A glutamate, set between another glutamate and a methionine in an acidic loop, marked the site on the target, the bacterial nicotinamide-nucleotide amidohydrolase PncC. All structures here were modeled, and the effects on binding were computed estimates, never tested at the bench.

Target sequence: MREHLSNGYDCDMSDSALLEAAKVLADHSLAKGLRVTVAESCTGGWLAKCCTDLPGSSDWFECGWVTYSNEAKSQSLGVDPELIRQEGAVSQAVVEAMAAGALERAQCDLACAISGVAGPSGGTESAPVGCVWFAFLRTGEEMRSERRDFPGGRDTVRRESVLHALRRLAEEISL

Starting minibinder, 63 residues: GEKRKVLKAVKYKSRGRIKVIIYYKREGEDRLRIEAILKEDVEEYIKKVLESSIEILREALSQ

Predicted complex (target, then binder):
Amino acid sequence: MREHLSNGYDCDMSDSALLEAAKVLADHSLAKGLRVTVAESCTGGWLAKCCTDLPGSSDWFECGWVTYSNEAKSQSLGVDPELIRQEGAVSQAVVEAMAAGALERAQCDLACAISGVAGPSGGTESAPVGCVWFAFLRTGEEMRSERRDFPGGRDTVRRESVLHALRRLAEEISL
Amino acid sequence: GEKRKVLKAVKYKSRGRIKVIIYYKREGEDRLRIEAILKEDVEEYIKKVLESSIEILREALSQ
């Protein structure tokens, strides 16, 4: 029997963790009647994919952006190009501006934005490979943002960023 | 409270509720800060901002 051919594939203990984190976020969003939007850069749409993996996601998940280039952050989310030039795309200021732009444009209750350096190249002294900024903005709350520094390769940095965002979004709702 | 200067506010509508995103700086800081509130809460927000300014003036005048 070859059920175990994909056993390390199911391993994805991290994929199971993503699905479970998405389910918690969905349950909290539905219980509170909140609509959620996301703005991604280095995660490439993976956060939105996780949100939409669950049946019924259209009842709580509104939309997301993948603003992979600096120009896309400005054109799609209204991030000031001068802010990006001054602070860099992977910065507290820029990720907060991304979250605010997403919240307003998606007309939602809660937004998350992610901007980071997944690697293997693209790091700077202020934002080395593995540096990822997150921002969360909910109506009634002040913006919250945070930096994490993830070890490992490109896929690991992206996966851990998505997991962190799903869990923190759920926490923003349970507050 | 802490003194702040509101720099920009963006209004939007979400499911029949009007909401406002406020961009501001705290006195002595260059960092831009952002929060979101309901339109109904704008008046209370204004009072809090004005009250901190009034408190500073009163402190300067007291003894």

That glutamate was the target's Glu142. The binder's third strand made backbone hydrogen bonds with the loop around it, while the first two strands reached the helix bearing the target's Leu103 and Glu104 and the loop from Gln107 to Asp109. Each mutant was made from the baseline, the best design up to that point, and compared with it.

S14N likely disfavored complex formation strongly, by prediction. The binder's Ser14 had rested against the target's Gln107 and hydrogen-bonded to its backbone. The mutant could not be placed reliably, perhaps because the larger amide did not fit where the hydroxyl had.

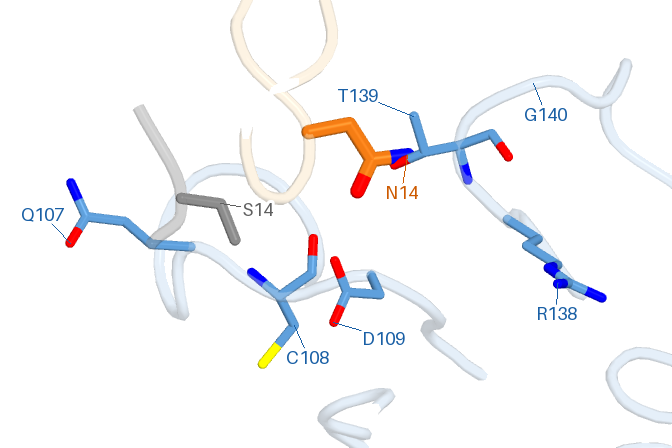
S14N laid onto the baseline's pose near target Gln107, Cys108 and Asp109, with the old side chain gray, the new one orange and the target's residues blue. Only one of the repeated predictions is pictured each time, with dashes for its possible hydrogen bonds; only those that persist from model to model count as bonds in the text.

My guess from the model was that I37S weakened binding greatly. The binder's Ile37 had only grazed the target's Thr139 and Gly140, too little contact to explain why the mutant had no dependable pose. Isoleucine favors strands and may have supported the binder's own structure.

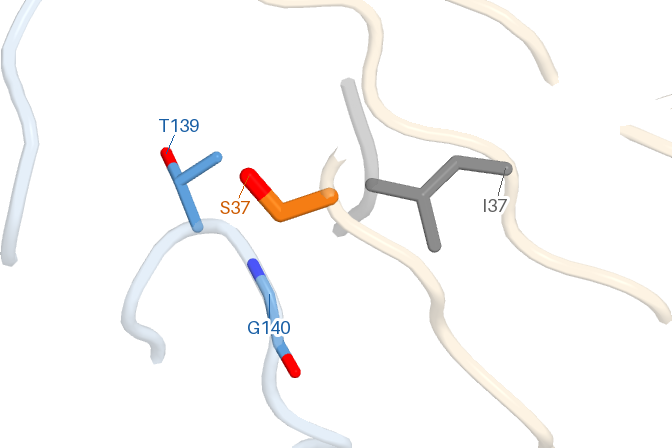
I37S laid onto the baseline's pose beside target Thr139 and Gly140.

Comment attached to Y24N: seemed to hurt predicted binding badly. The binder's Tyr24 had hydrogen-bonded to the target's Glu142, which the much shorter asparagine probably could not reach. No convincing complex emerged.

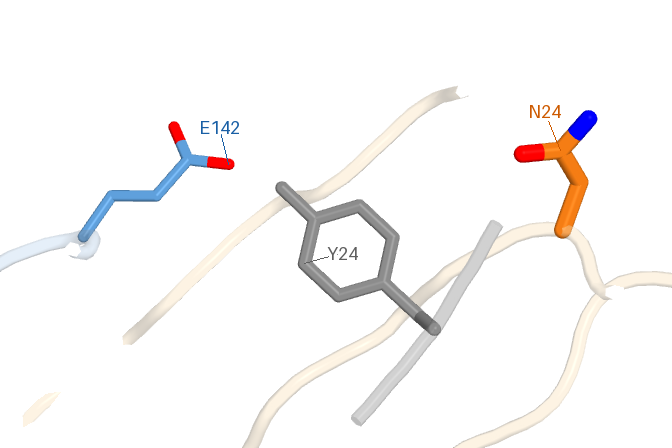
Y24N laid onto the baseline's pose near target Glu142.

K19R likely disfavored formation of the modeled complex. The binder's Lys19 had formed a salt bridge with the target's Asp109 and hydrogen bonds to Thr139 and the Cys108 backbone. Arginine kept the charge, but its broad tip may have suited this spot less well; the mutant's placement was uncertain.

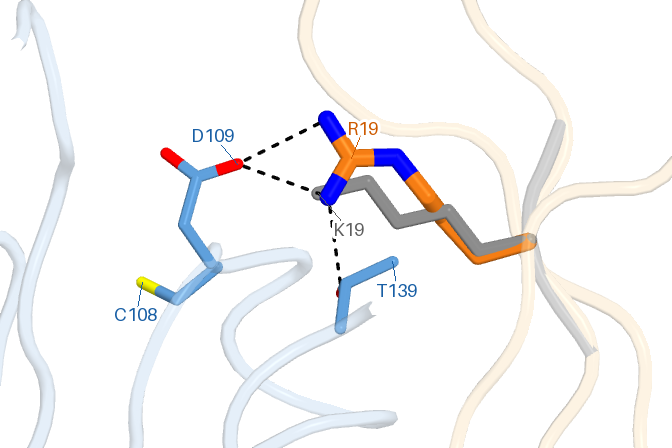
K19R with target Cys108, Asp109 and Thr139.

My guess was that V20I sharply weakened predicted binding. The binder's Val20 had no lasting contact with the target, so the interface did not explain the loss of a reliable pose. The extra carbon may have crowded the binder's own fold.

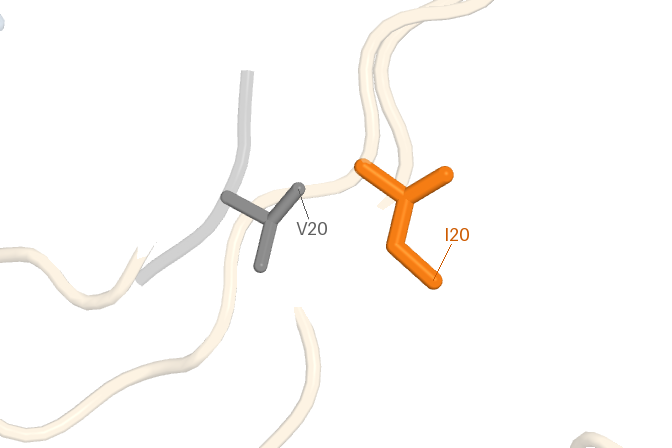
V20I laid onto the baseline's pose, with no target residue near enough to draw.

Comment attached to E35V: seemed to help predicted binding. The binder's Glu35 had held its negative charge close to the target's Glu142. Valine kept the packing and presumably relieved the repulsion. The binder's Tyr24 now also packed against Glu142, while Arg26 lost its salt bridge there. This mutant became the baseline.

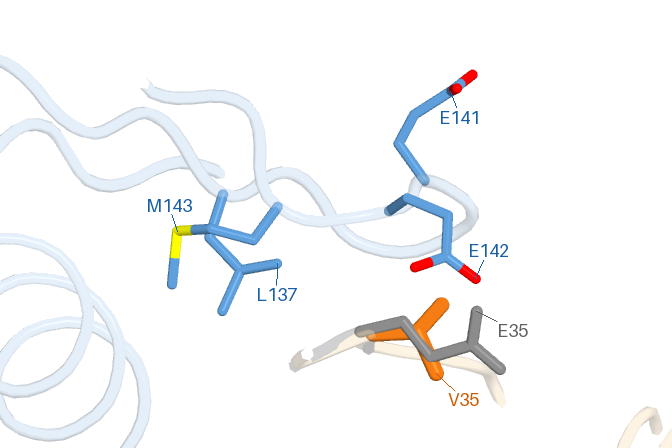
E35V with target Glu141, Glu142 and Met143.

A36V likely favored complex formation, according to the model. Like alanine, the binder's Val36 touched the target's Leu137 and made backbone hydrogen bonds to Gly140 and Glu141, but it also reached Thr139. Filling that space apparently outweighed the packing lost by the binder's Ile21 on the target's Ala100 and Leu103, and by Ile34 on Ala100. The change was carried forward.

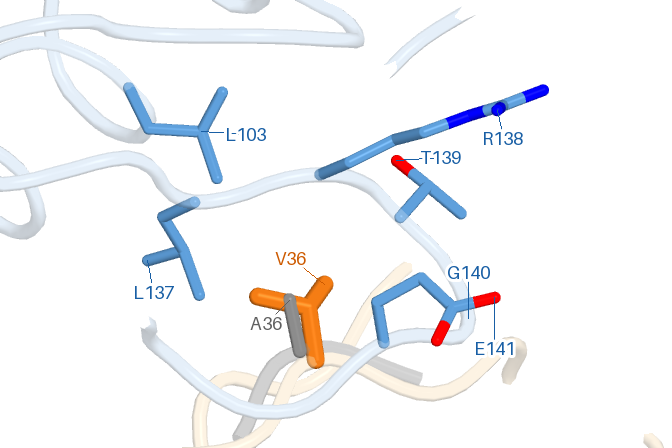
A36V among target Leu137, Thr139, Gly140 and Glu141.

My guess was that R15N+E29D+L50K greatly strengthened predicted binding. The binder's Asn15 kept arginine's hydrogen bond to the target's Gly33 backbone, left Arg35, and replaced a salt bridge to Asp109 with a hydrogen bond and packing. The binder's Ser14 shifted its backbone hydrogen bond from the target's Gln107 to Cys108, and Arg4 gained a salt bridge to Glu142. Binder positions 29 and 50 made no stable target contact before or after. No change could be credited alone, and all three entered the baseline.

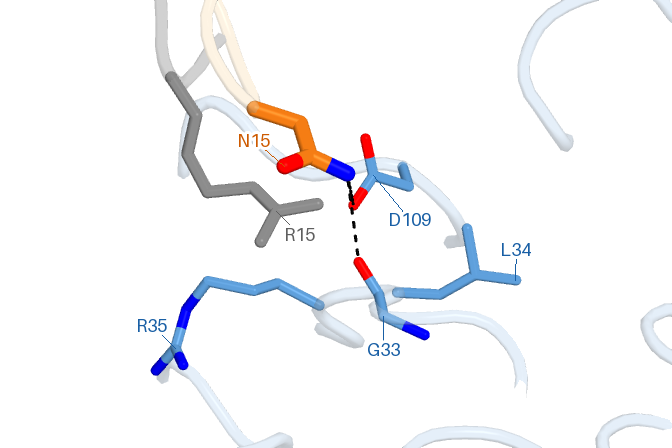
R15N with target Gly33, Arg35 and Asp109.

Comment attached to R4A: seemed not to matter for predicted binding. Alanine removed the salt bridge between the binder's Arg4 and the target's Glu142, suggesting that this pairing contributed little. The baseline kept arginine.

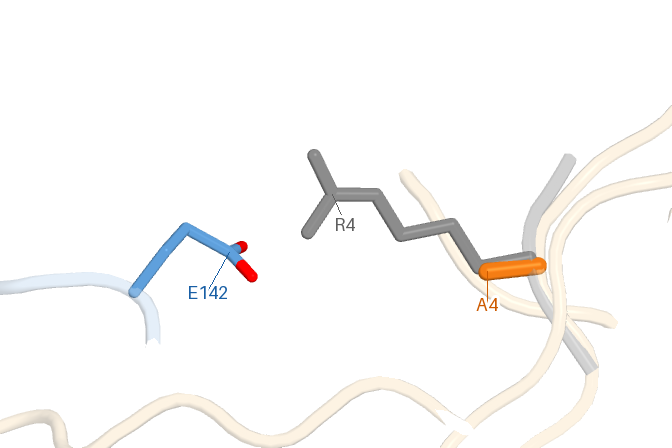
R4A near target Glu142.

Y12F+K19R+V36G likely disfavored the modeled complex strongly. The binder's Phe12 still packed against the target's Leu103, Glu104 and Gln107, but lacked the hydroxyl that had bonded to the Cys108 backbone. Arg19 kept lysine's contacts with the target's Asp109 and Thr139. Gly36 lost the packing on Leu137 and Thr139 and the backbone bond to Glu141. Any of the three changes could have contributed, and none was kept.

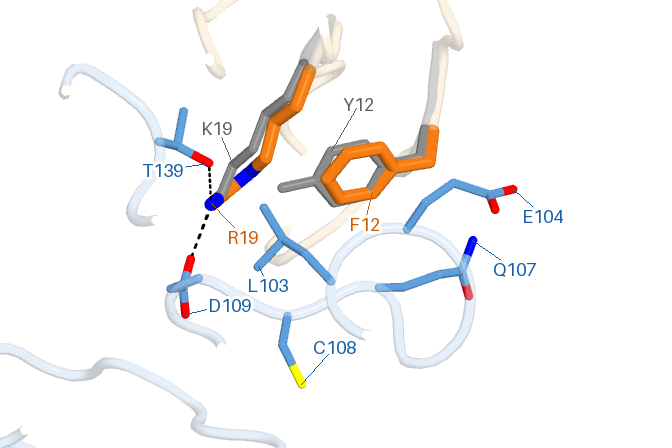
Y12F and K19R with target Leu103, Gln107, Cys108, Asp109 and Thr139.

My guess was that V36T weakened predicted binding by a wide margin. The binder's Thr36 added hydrogen bonds to the backbone of the target's Arg138 and Gly140 but stopped packing on Thr139. The binder's Ile34 also left the target's Leu137, and Asn15 left Asp109, although Ile21 regained Ala100 and Leu103. Since threonine is shaped much like valine, the spot seemed to prefer a methyl to a hydroxyl.

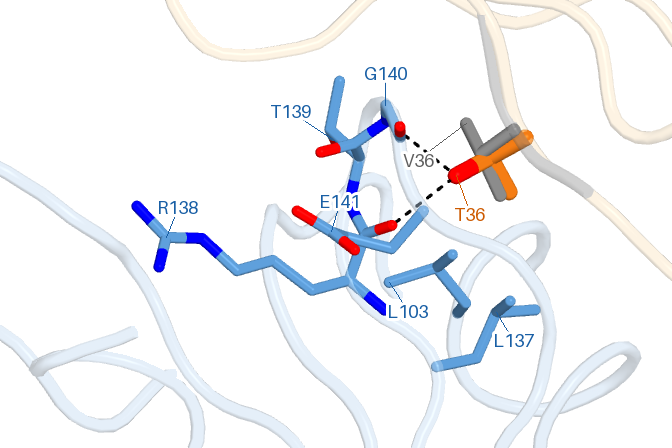
V36T with target Leu137, Arg138, Thr139 and Gly140.

Comment attached to K19N+Y24S+I34S: seemed to hurt predicted binding severely. The binder's Asn19 kept a hydrogen bond to the target's Thr139 but lost the salt bridge to Asp109, and Ser24 no longer reached Glu142. Ile34 had packed against the target's Glu96, Ala100, Leu137 and Met143, a patch that serine only skimmed. The shorter side chains probably left gaps, though their separate costs were unresolved.

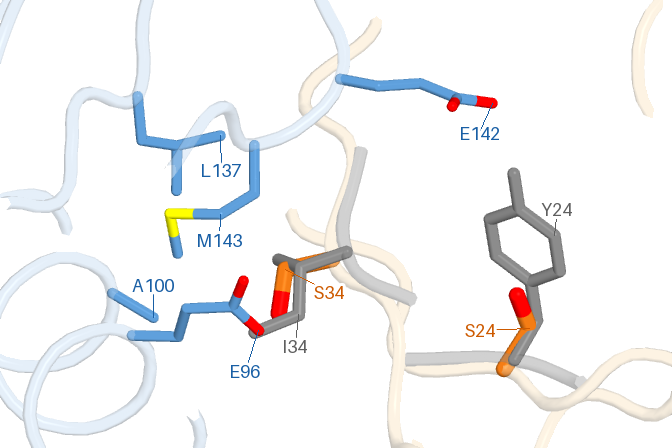
I34S and Y24S with target Glu96, Ala100, Leu137, Glu142 and Met143.

I18T likely left complex formation unaffected in the model. Neither side chain at this binder position engaged the target, and both are branched residues suited to a strand. The baseline stood.

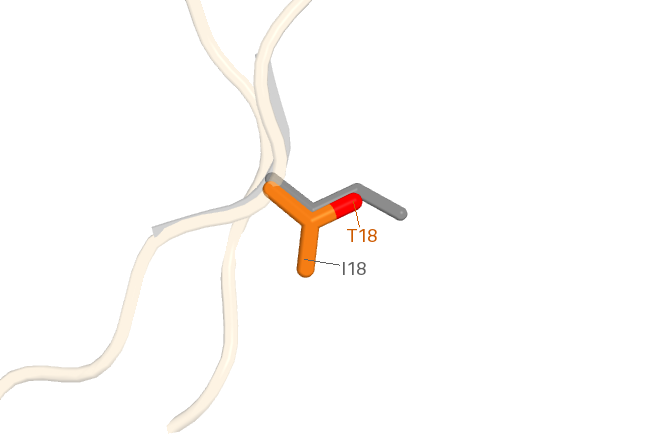
I18T, with no target residue close enough to show.

My guess was that L32D+I34M+V35M weakened predicted binding. Binder position 32 only brushed the target's Glu96 either way. Met34 kept the target's Glu96 and Met143 but lost Ala100 and Leu137, while Met35 added packing on Glu141. The binder's Arg26 and Arg33 replaced Arg4 in salt bridges to the target's Glu142. Poorer packing at position 34 was a plausible cause, but was not isolated.

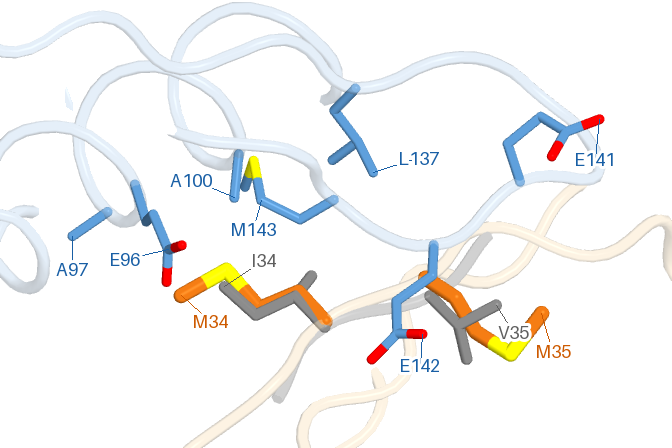
I34M and V35M with target Ala100, Leu137, Glu141, Glu142 and Met143.

Comment attached to N15K: seemed to make little difference to predicted binding. The binder's Lys15 kept the hydrogen bond to the target's Gly33, packed on Arg35 and formed a salt bridge with Asp109, as arginine once had. The binder's Ser14 bonded to the target's Gln107 again instead of Cys108. Either arrangement appeared to serve, so asparagine's particular contacts probably did not explain the earlier large gain. Asn15 stayed.

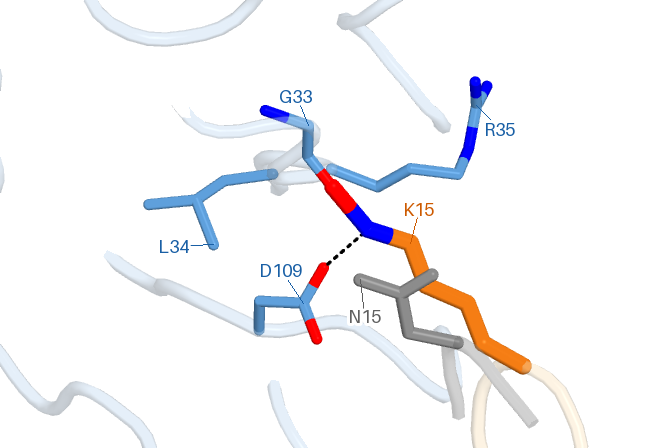
N15K with target Gly33, Arg35 and Asp109.

R33H likely left the modeled complex about as favorable as before. Both the binder's Arg33 and its replacement lay at the fringe of the target's Glu142, so there was presumably little to lose. The change was not adopted.

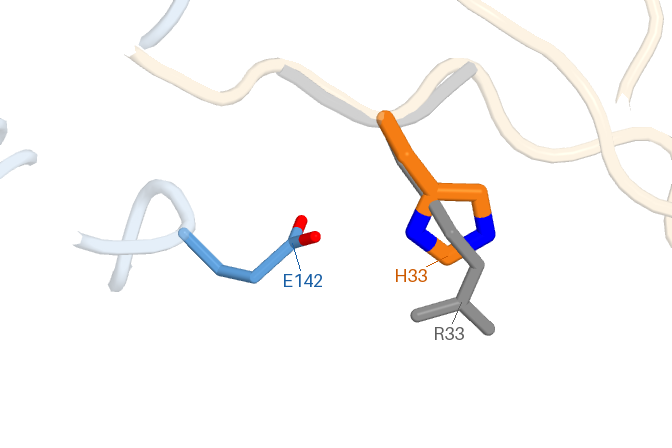
R33H beside target Glu142.

My guess was that V36F drastically weakened predicted binding. The binder's Val36 had fitted against the target's Leu137 and Thr139. The mutant had no trustworthy pose, probably because the ring was too large to let the backbone pair with the target's Gly140 and Glu141.

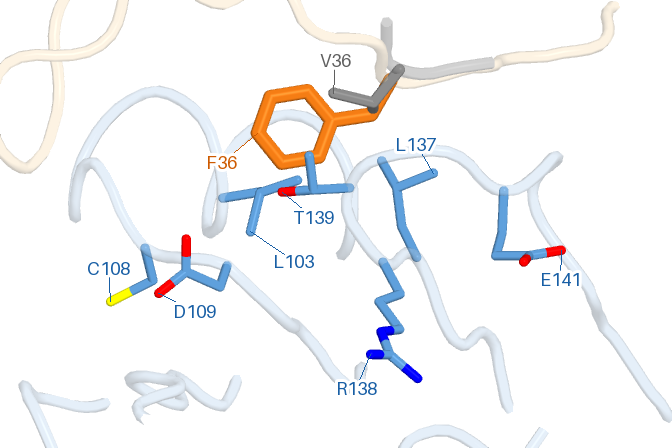
V36F among target Leu103, Leu137, Thr139 and Glu141.

The best design overall was R15N+E29D+E35V+A36V+L50K. Its interface was modeled with confidence, and its predicted binding was far better than that of the starting design.

Final sequence: GEKRKVLKAVKYKSNGRIKVIIYYKREGDDRLRIVVILKEDVEEYIKKVKESSIEILREALSQ

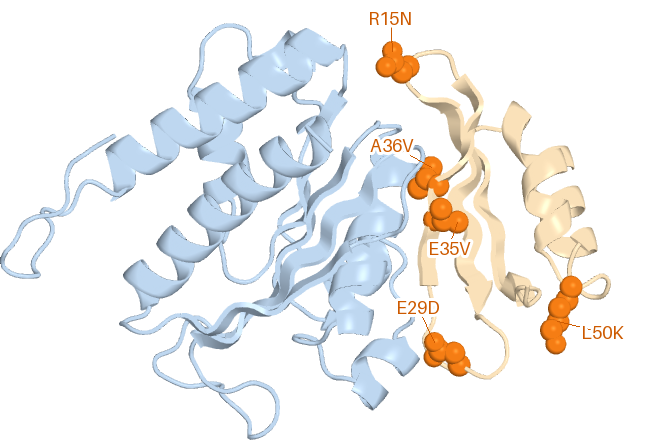
The final complex, with the target pale blue, the binder pale orange and the side chains that differ from the start as orange spheres.

The predictions favored a binder strand paired with the backbone of the target's Gly140, Glu141 and Met143. Binder position 36 needed a compact nonpolar side chain against the target's Leu137 and Thr139: valine did better than alanine, and far better than threonine or phenylalanine. Beside the target's Glu142, the models preferred valine to an acid at binder position 35, and the long reach of Tyr24. Binder Ile34 covered the target's Ala100, Leu137 and Met143, although it was only ever replaced alongside other changes.

Along the target's Gln107 to Asp109, the predictions favored a small Ser14 and lysine over arginine at binder position 19, with asparagine or lysine at 15. The binder's Tyr12 anchored this side too, but its hydroxyl was never tested alone. Binder positions 4, 18 and 33 tolerated the changes tried. The things to avoid were negative charge next to the target's Glu142, bulk or polarity at binder position 36, and the assumption that residues with little or no target contact, such as the binder's Val20 and Ile37, were free to change.